How does a binder grip a surface that is part oily and part polar? The site on this target, a 7,8-dihydroneopterin aldolase from an unclassified Acidobacteriota bacterium, spreads across helices, strands and loops. Its hydrophobic side chains lie near charged and hydrogen-bonding groups, so a binder has to cover the former while replacing the water it strips from the latter. Our binder is a nanobody of 117 residues. All the structures and binding outcomes here are predictions from a computer model, and none has been measured.

The target sequence: MTDRVFVSGLELYCIIGVNDWERHVLQKVRIDLEMEADCRTAGASDSLAAALDYRAVAKHVQSLVEGSTYRLVEALAERLAAEVLAHFPAVSAVTVRVAKPGAVRFAEAVGVEIRRSREGGA

The starting nanobody: QVQLQESGGGLVQAGGSLRLSCKASGIILSRLITTWYRQAPGKERELVALIGTLGATDTVDSVKGRFTISRDNVQNTVYLEMNNLKPEDTAVYYCNALRSRTGEQYWGQGTQVTVSS

Structure prediction before any mutation:
Amino acid sequence: MTDRVFVSGLELYCIIGVNDWERHVLQKVRIDLEMEADCRTAGASDSLAAALDYRAVAKHVQSLVEGSTYRLVEALAERLAAEVLAHFPAVSAVTVRVAKPGAVRFAEAVGVEIRRSREGGA
Amino acid sequence: QVQLQESGGGLVQAGGSLRLSCKASGIILSRLITTWYRQAPGKERELVALIGTLGATDTVDSVKGRFTISRDNVQNTVYLEMNNLKPEDTAVYYCNALRSRTGEQYWGQGTQVTVSS
Repeated sequence: MTDRVFVSGLELYCIIGVNDWERHVLQKVRIDLEMEADCRTAGASDSLAAALDYRAVAKHVQSLVEGSTYRLVEALAERLAAEVLAHFPAVSAVTVRVAKPGAVRFAEAVGVEIRRSREGGA
Repeated sequence: QVQLQESGGGLVQAGGSLRLSCKASGIILSRLITTWYRQAPGKERELVALIGTLGATDTVDSVKGRFTISRDNVQNTVYLEMNNLKPEDTAVYYCNALRSRTGEQYWGQGTQVTVSS
């Protein structure tokens, strides 16, 4: 099943980067989430209780990002993926994209996109 | 209009404590990222602690365990509780607020903290 709930273009500020100046300047990051979750029950019932609460996901992500001081976008992305899976049981997999605009000359943005699932291959 | 006013600085002996306040008018701090910075003479301004719009906090390693940032939404005030102060904590401390939607920033005028040995 590949139904997805998404949050696109979440623009937040945090400390991010390895350079000395970056350790003291809040920088904009752009976060995109795609969460694999079964949308059939909510769609059939028109019930809020059956739907993945994407507002709660977005608020959780906002809190994590605004309180974070990671050096690498990879580390931030890993933390976000882990936290979504840990706090939202309905999500079977999450794709997290973290972008940092203007970090590389001639590029609009650079970043990472990772996918993590709760099925750890036991 | 928008004003951030720091207070609570002063002279204190090493090992002592102070609580700095950043009271805002014209803006609501719970909608902003609030950061304490400090600048010692001859040094660059450095970040000390931050509190996000939803209350998550972080502090730099050099003050971790000694400084705590918090926010009182009723008083529209952010605090920096500084314990076990050291002479190297001597600096002017500044409050900064960043509007998350635009990146617009507001600065206070600073409050002096002096820690004598």

Numbering runs sequentially along each chain, without an antibody scheme, and mutations are always in the nanobody. At the start, its Ile33 in CDR1 and Leu98 in CDR3 rest on the target's Tyr13 and Leu26. CDR2 lies along the target helix bearing Gln62, Ser63 and Glu66, while framework residues Tyr37 and Leu47 hold the target's His24. Each candidate is compared with the current lead, initially this starting design.

## Positions 30 and 100

What happens with arginine in place of Ser30 and proline in place of Ser100? Ser30, in CDR1, has no stable contact with the target, while Ser100, in CDR3, hydrogen-bonds to the target's Glu66.

The pair is predicted to impair binding severely, and the starting design stays. The model cannot place this candidate reliably. Proline has no hydroxyl to offer Glu66, but either mutation could be responsible.

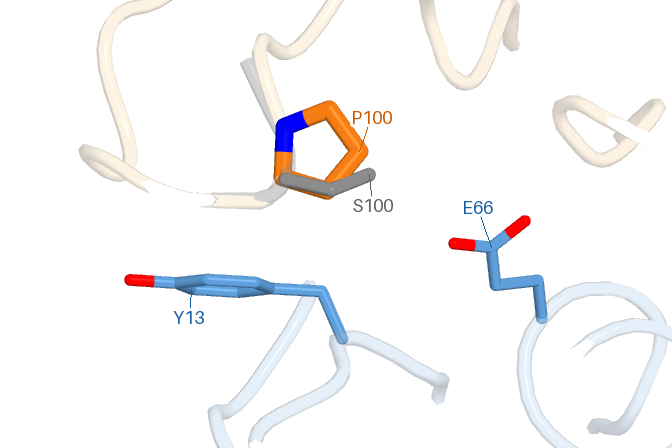
Proline in place of Ser100 near the target's Tyr13 and Glu66, with the old side chain gray, the new one orange and target residues blue. The close-ups each come from a single predicted structure, whose polar contacts are dashed; some don't hold up in repeat predictions, and the text doesn't count them.

## Positions 53 and 100

Suppose proline in place of Ser100 comes instead with arginine in place of Thr53? This CDR2 threonine hydrogen-bonds to the target's Gln62 and Glu66 and packs against the latter.

This combination is predicted to improve binding and becomes the current lead. Arg53 gives up Gln62 but forms a salt bridge with Glu66, keeping the packing and a backbone hydrogen bond. Pro100 only grazes the target's Tyr13 and Glu66. The charge pairing plausibly outweighs the lost hydrogen bonds, though neither mutation is tested alone.

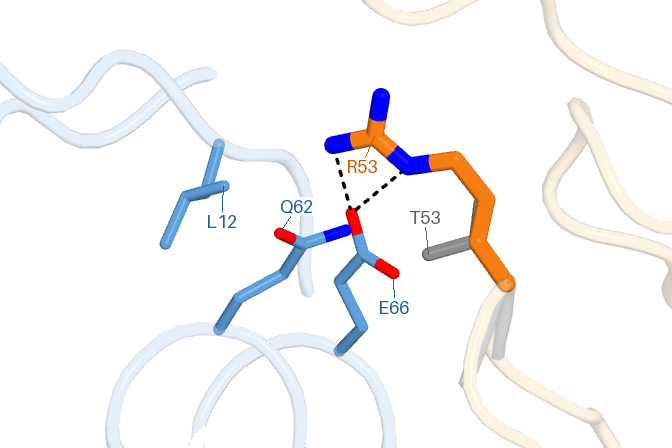
Arginine in place of Thr53, with the target's Leu12, Gln62 and Glu66.

## Positions 33, 50 and 100

What of lysine in place of Ile33, arginine in place of Leu50 and valine in place of Pro100? Ile33 packs against the target's Tyr13 and Glu66, which Pro100 brushes, and Leu50 in CDR2 rests on the target's Gly67.

Together they are predicted to impair binding, so the lead stands. The nanobody docks differently: Lys33 and Arg50 both form salt bridges with Glu66, Arg50 hydrogen-bonds to the target's Ser63, and Val100 skims Tyr13. Extra charges around one carboxylate may not repay the lost hydrophobic packing.

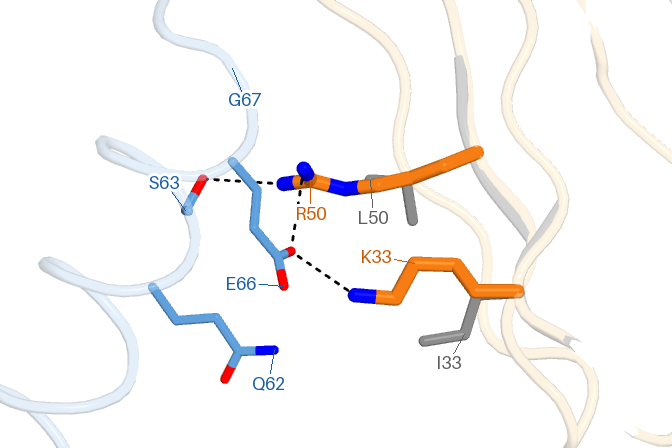
Arginine in place of Leu50 and lysine in place of Ile33 near the target's Ser63, Glu66 and Gly67, with the lead overlaid on the candidate's pose.

## Position 98

How does proline in place of Leu98 fare? The leucine, at the base of CDR3, packs against the target's Tyr13 and Leu26.

It is predicted to impair binding greatly and is dropped. No dependable docking emerges. Proline has less reach and no backbone amide hydrogen, so it probably uncovers the hydrophobic patch and may distort the loop.

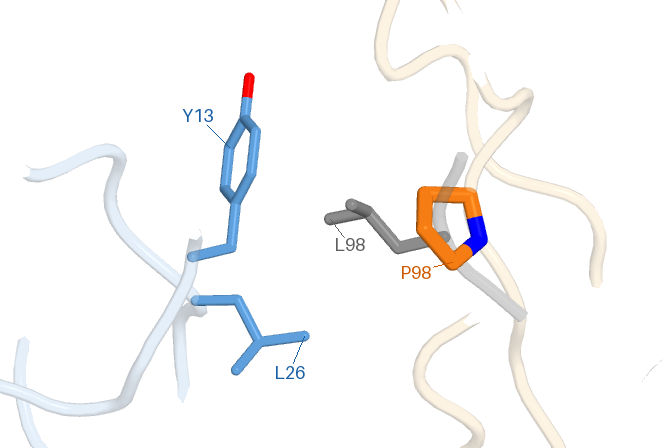
Proline in place of Leu98 by the target's Tyr13 and Leu26, with the candidate overlaid on the lead's pose.

## Position 54

Does valine in place of Leu54 make a difference? This CDR2 leucine lies against the target's Lys59, Gln62 and Ser63.

Although only one carbon goes, the mutation is predicted to impair binding sharply, and leucine stays. The candidate's position on the target is uncertain. Even polar residues have hydrocarbon stretches to pack against, and valine, shorter and branched nearer the backbone, may fail to reach them.

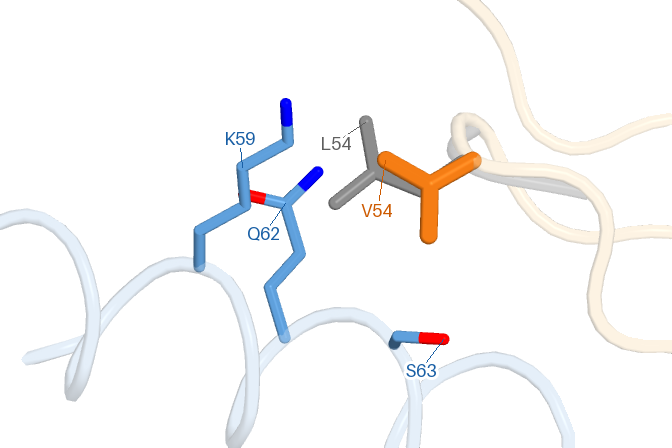
Valine in place of Leu54, with the target's Lys59, Gln62 and Ser63.

## Positions 53, 54 and 57

What if CDR2 takes tyrosine in place of Arg53, serine in place of Leu54 and histidine in place of Thr57? Arg53 pairs with the target's Glu66, Leu54 packs on the same helix, and Thr57 just reaches the target's Gly67.

The set is predicted to impair binding heavily and is discarded. With no trustworthy complex to inspect, we can only suspect the loss of both the positive charge and the leucine's bulk.

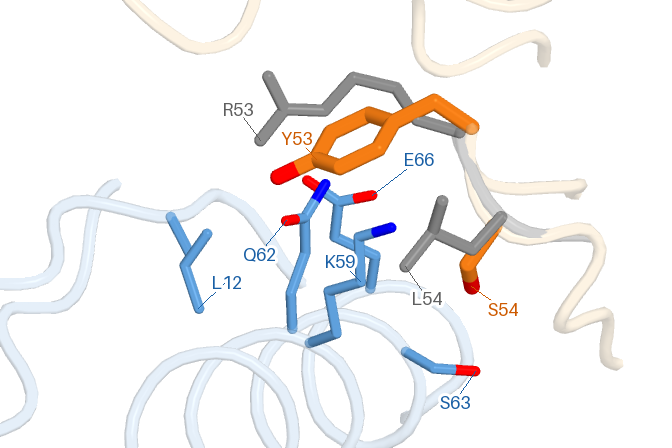
Tyrosine in place of Arg53 and serine in place of Leu54, overlaid on the lead's pose near the target's Lys59, Gln62, Ser63 and Glu66.

## Positions 35 and 53

And arginine in place of Thr35, with asparagine in place of Arg53? Thr35, in CDR1, lightly contacts the target's Leu26, while Arg53 makes the salt bridge to its Glu66.

These are predicted to impair binding by a wide margin, leaving the lead unchanged. In a shifted pose, Arg35 hydrogen-bonds to the backbone of the target's His24. Asn53 bonds to the backbones of the target's Ser63 and Gly67 and packs on Gly67. The new bonds apparently cannot make up for the missing salt bridge and altered fit.

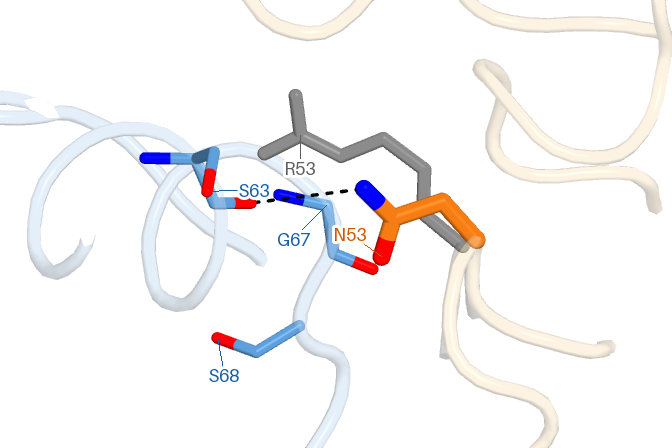
Asparagine in place of Arg53 near the target's Ser63, Gly67 and Ser68, with the lead overlaid on the candidate's pose.

## Position 103

What does serine in place of Gly103 do? This CDR3 glycine makes only glancing contact with the target's Tyr13.

It is predicted to impair binding substantially, so glycine remains. Yet Ser103 hydrogen-bonds to Tyr13, and the nanobody's Pro100 now packs on that residue too. The contacts do not explain the result. Perhaps the loop needs a backbone shape that glycine adopts more easily.

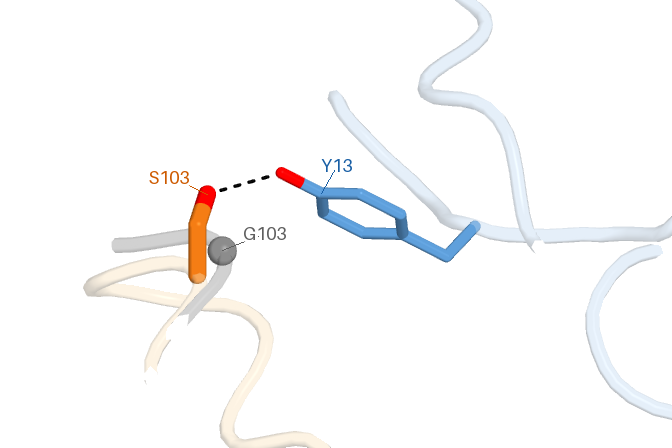
Serine in place of Gly103, with the target's Tyr13.

## Position 98 with a ring

How about tyrosine in place of Leu98, the residue covering the target's Tyr13 and Leu26?

The ring is predicted to impair binding severely and is not kept. Tyr98 packs on the same two residues, and the nanobody's Pro100 gains packing on Tyr13, but its framework Glu46 loses packing on the target's His24. The larger side chain may nudge the nanobody out of its fit, although the contacts say little about so large an effect.

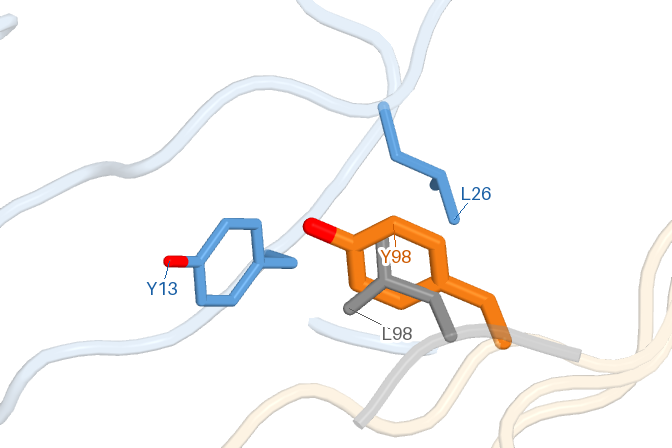
Tyrosine in place of Leu98, with the target's Tyr13 and Leu26.

## Positions 33, 56 and 58

What follows from tyrosine in place of Ile33, serine in place of Ala56 and tyrosine in place of Asp58? Ile33 packs on the target's Tyr13 and Glu66. In CDR2, Ala56 brushes the target's Ser63 and Gly67, and Asp58 packs against and hydrogen-bonds to its Thr69.

The trio is predicted to improve binding, and all three enter the current lead. Tyr33 packs on the target's Tyr13, Leu26 and Glu66, while hydrogen-bonding to Glu66 and the Tyr13 backbone. Ser56 bonds to both the side chain and backbone of Ser63, and Tyr58 keeps only the packing on Thr69.

Neighbors adjust as well. The nanobody's Leu50 moves from the target's Gly67 to Ile15, its Leu54 gains a backbone hydrogen bond to Glu66, and its Pro100 settles on Tyr13. Its Glu46 and Arg53 lose packing on His24 and Glu66, respectively. Tyrosine's ring and hydroxyl seem well suited to this mixed surface, but no single mutation can claim the gain.

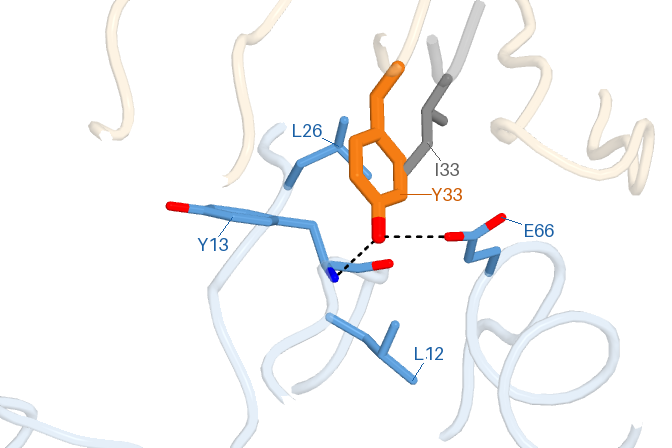
Tyrosine in place of Ile33, with the target's Leu12, Tyr13, Leu26 and Glu66.

## Position 56

What would glutamine in place of Ser56 bring? The serine hydrogen-bonds to the side chain and backbone of the target's Ser63.

It is predicted to impair binding greatly, and serine is retained. Gln56 keeps the bond to the Ser63 backbone and packs on the target's Ser63 and Glu66. However, the bond to the Ser63 side chain disappears, as does the backbone bond from the nanobody's Leu54 to Glu66. A longer residue probably keeps CDR2 from sitting snugly on the helix.

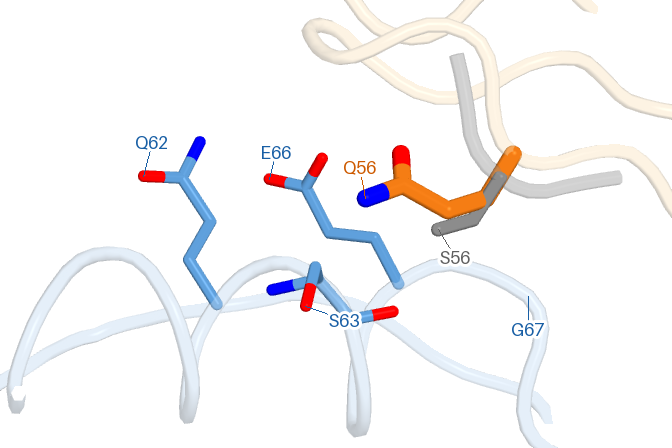
Glutamine in place of Ser56, with the target's Gln62, Ser63, Glu66 and Gly67.

## Positions 50, 98 and 103

How does this lead respond to valine in place of Leu50, tyrosine in place of Leu98 and serine in place of Gly103? Leu50 packs on the target's Ile15, Leu98 covers its Tyr13 and Leu26, and Gly103 grazes Tyr13.

The combination is predicted to impair binding strongly and is set aside. The model finds no convincing arrangement. Tyr98 and Ser103 each fared badly alone in the previous lead, so we learn little about Val50.

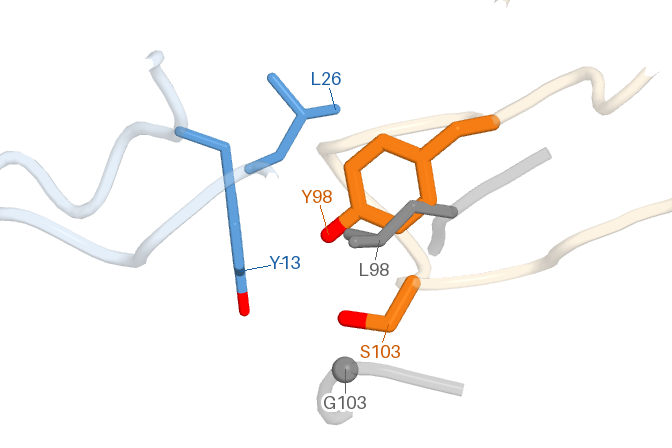
Tyrosine in place of Leu98 and serine in place of Gly103, with the target's Tyr13 and Leu26.

## Positions 35, 56 and 98

What about glutamine in place of Thr35, glycine in place of Ser56 and glutamate in place of Leu98? Thr35 skims the target's Leu26, Ser56 bonds to its Ser63, and Leu98 packs on its Tyr13 and Leu26.

This candidate is predicted to impair binding drastically and goes no further. Its docking is unresolved. Glycine removes a bonding hydroxyl and glutamate brings charge to a hydrophobic patch, either of which could be costly.

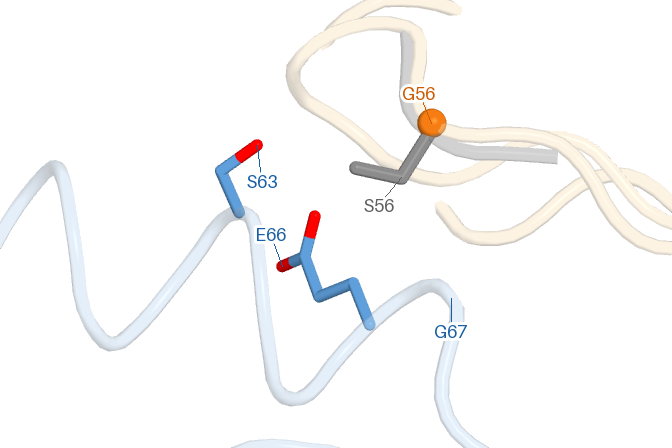
Glycine in place of Ser56, overlaid on the lead's pose near the target's Ser63, Glu66 and Gly67.

## Positions 33 and 58

What happens with serine in place of both Tyr33 and Tyr58? Tyr33 spans the target's Tyr13, Leu26 and Glu66, and Tyr58 rests on its Thr69.

The two serines are predicted to impair binding severely, so the tyrosines stay. No reliable complex is found. Serine keeps a hydroxyl, but presumably lacks the ring's reach and packing surface.

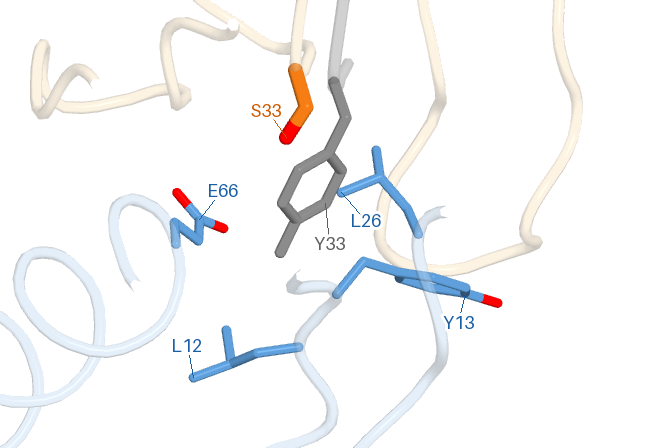
Serine in place of Tyr33, with the target's Leu12, Tyr13, Leu26 and Glu66.

## Positions 33 and 52

Where does tryptophan in place of Tyr33 lead, alongside asparagine in place of Gly52? Tyr33 packs and hydrogen-bonds at the target's Tyr13 and Glu66, and Gly52 in CDR2 lightly touches Glu66.

The pair is predicted to impair binding heavily and is rejected. The model settles on no clear pose. Both mutations add bulk near Glu66, so crowding is one possible cause.

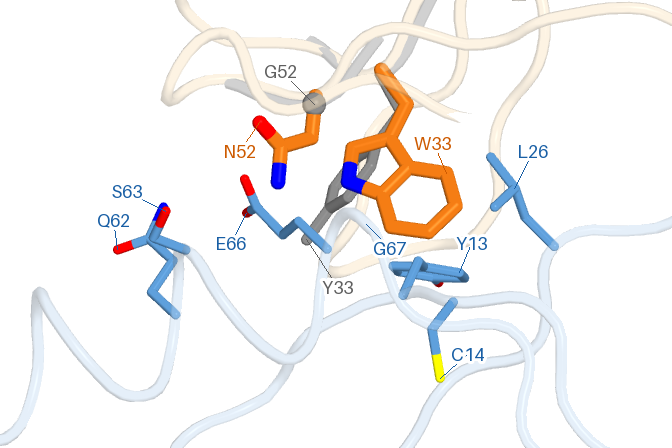
Tryptophan in place of Tyr33 and asparagine in place of Gly52, overlaid on the lead's pose near the target's Tyr13, Leu26 and Glu66.

## Positions 33, 56 and 100

What of histidine in place of Tyr33, proline in place of Ser56 and tyrosine in place of Pro100? Tyr33 links the target's Tyr13 and Glu66, Ser56 bonds to its Ser63, and Pro100 packs on Tyr13.

These mutations are predicted to impair binding sharply, and none is kept. The nanobody's placement is again doubtful. Histidine is shorter than tyrosine and proline lacks serine's hydroxyl, so both sets of hydrogen bonds may suffer.

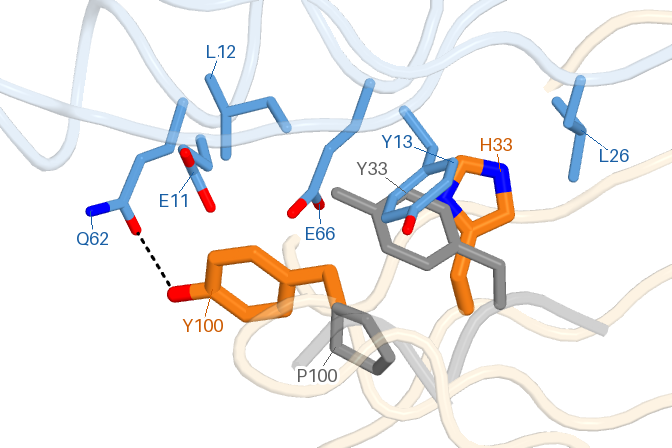
Histidine in place of Tyr33 and tyrosine in place of Pro100, with the target's Tyr13, Leu26 and Glu66.

## Position 33

What does tryptophan in place of Tyr33 do by itself? The tyrosine packs on the target's Tyr13, Leu26 and Glu66, with hydrogen bonds to Glu66 and the Tyr13 backbone.

Even alone, it is predicted to impair binding greatly, so the lead holds. No credible docking results. Being aromatic is evidently not enough: tryptophan is wider and lacks the terminal hydroxyl, and probably cannot reproduce tyrosine's fit.

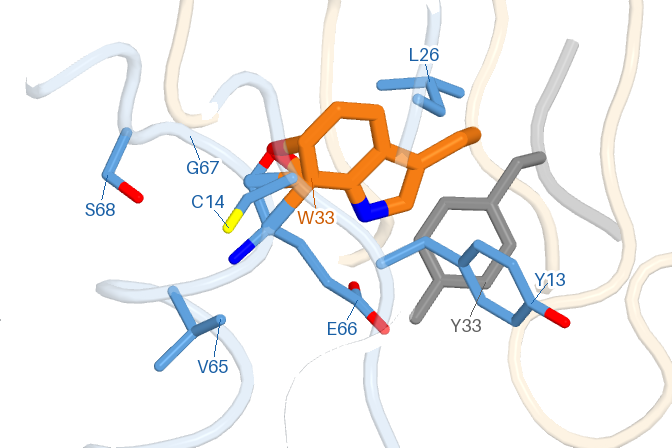
Tryptophan in place of Tyr33, with the target's Tyr13, Cys14, Leu26 and Glu66.

## Position 102

Does aspartate in place of Thr102 matter? This CDR3 threonine has no lasting contact with the target.

The mutation is predicted to improve binding and joins the current lead. Asp102 makes no lasting contact either, so the interface offers no explanation. An effect on loop shape or overall charge is possible.

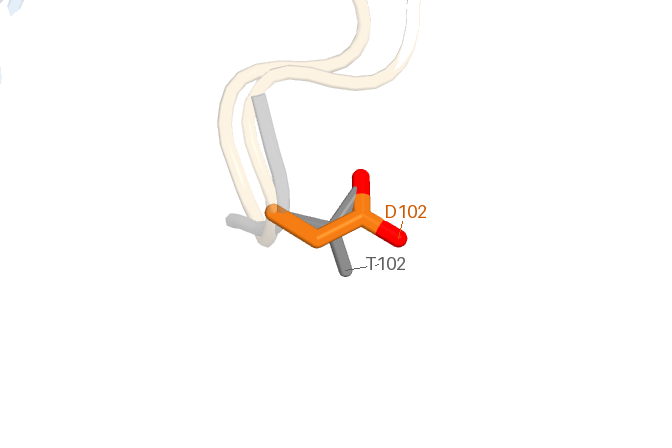
Aspartate in place of Thr102, with no target residue near enough to be drawn.

## Positions 33, 98 and 103

What comes of histidine in place of Tyr33, glycine in place of Leu98 and arginine in place of Gly103? Tyr33 and Leu98 both pack on the target's Tyr13 and Leu26, while Gly103 brushes Tyr13.

The set is predicted to impair binding severely and is not adopted. The model cannot position it with confidence. All three mutations alter the surroundings of Tyr13, and the loss of hydrophobic cover is a likely contributor.

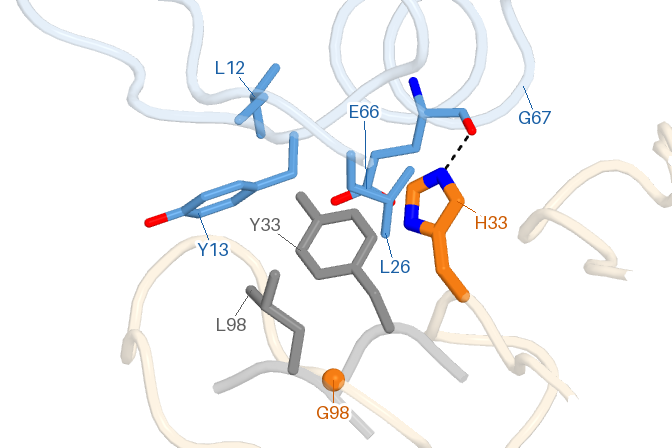
Histidine in place of Tyr33 and glycine in place of Leu98, with the target's Tyr13, Leu26 and Glu66.

## What the target asks for

The best design carries Tyr33, Arg53, Ser56, Tyr58, Pro100 and Asp102. Its interface is modelled with confidence, and it is predicted to improve binding greatly over the start.

Its sequence: QVQLQESGGGLVQAGGSLRLSCKASGIILSRLYTTWYRQAPGKERELVALIGRLGSTYTVDSVKGRFTISRDNVQNTVYLEMNNLKPEDTAVYYCNALRPRDGEQYWGQGTQVTVSS

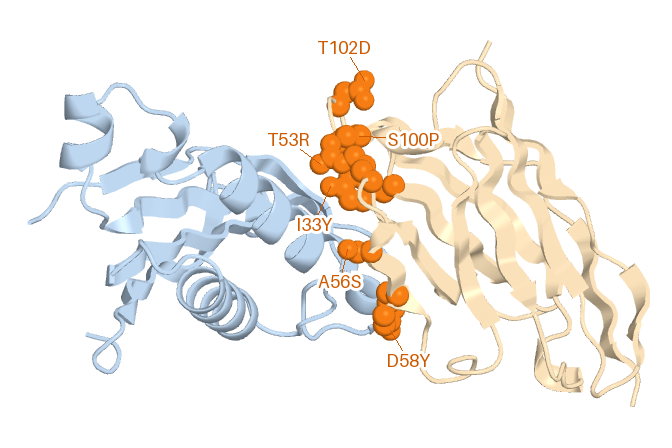
The final complex, with the target pale blue, the nanobody pale orange and side chains that differ from the start as orange spheres.

The predictions favor closely fitted cover for the target's Tyr13 and Leu26: leucine at nanobody position 98, and a tyrosine at 33 that also hydrogen-bonds to the target's Glu66 and Tyr13 backbone. Along the target helix, they favor arginine at 53 to pair with Glu66, leucine at 54 for packing, and a small serine at 56 to bond with Ser63. Glycine at 103 and aspartate at 102 are preferred for reasons the contacts do not reveal.

The nanobody's Tyr37 and Leu47 hold the target's His24, while its Leu50, Tyr58 and Pro100 pack on the target's Ile15, Thr69 and Tyr13, respectively, though none of these is tested alone.

The predictions argue against tryptophan at 33, valine at 54, glutamine at 56, proline or tyrosine at 98, and serine at 103. Less directly, they discourage removing the charge at 53 or trading hydrophobic packing for more positive charge around Glu66. On this surface they favor side chains of the proper size and reach, and an added contact is no guarantee of better predicted binding.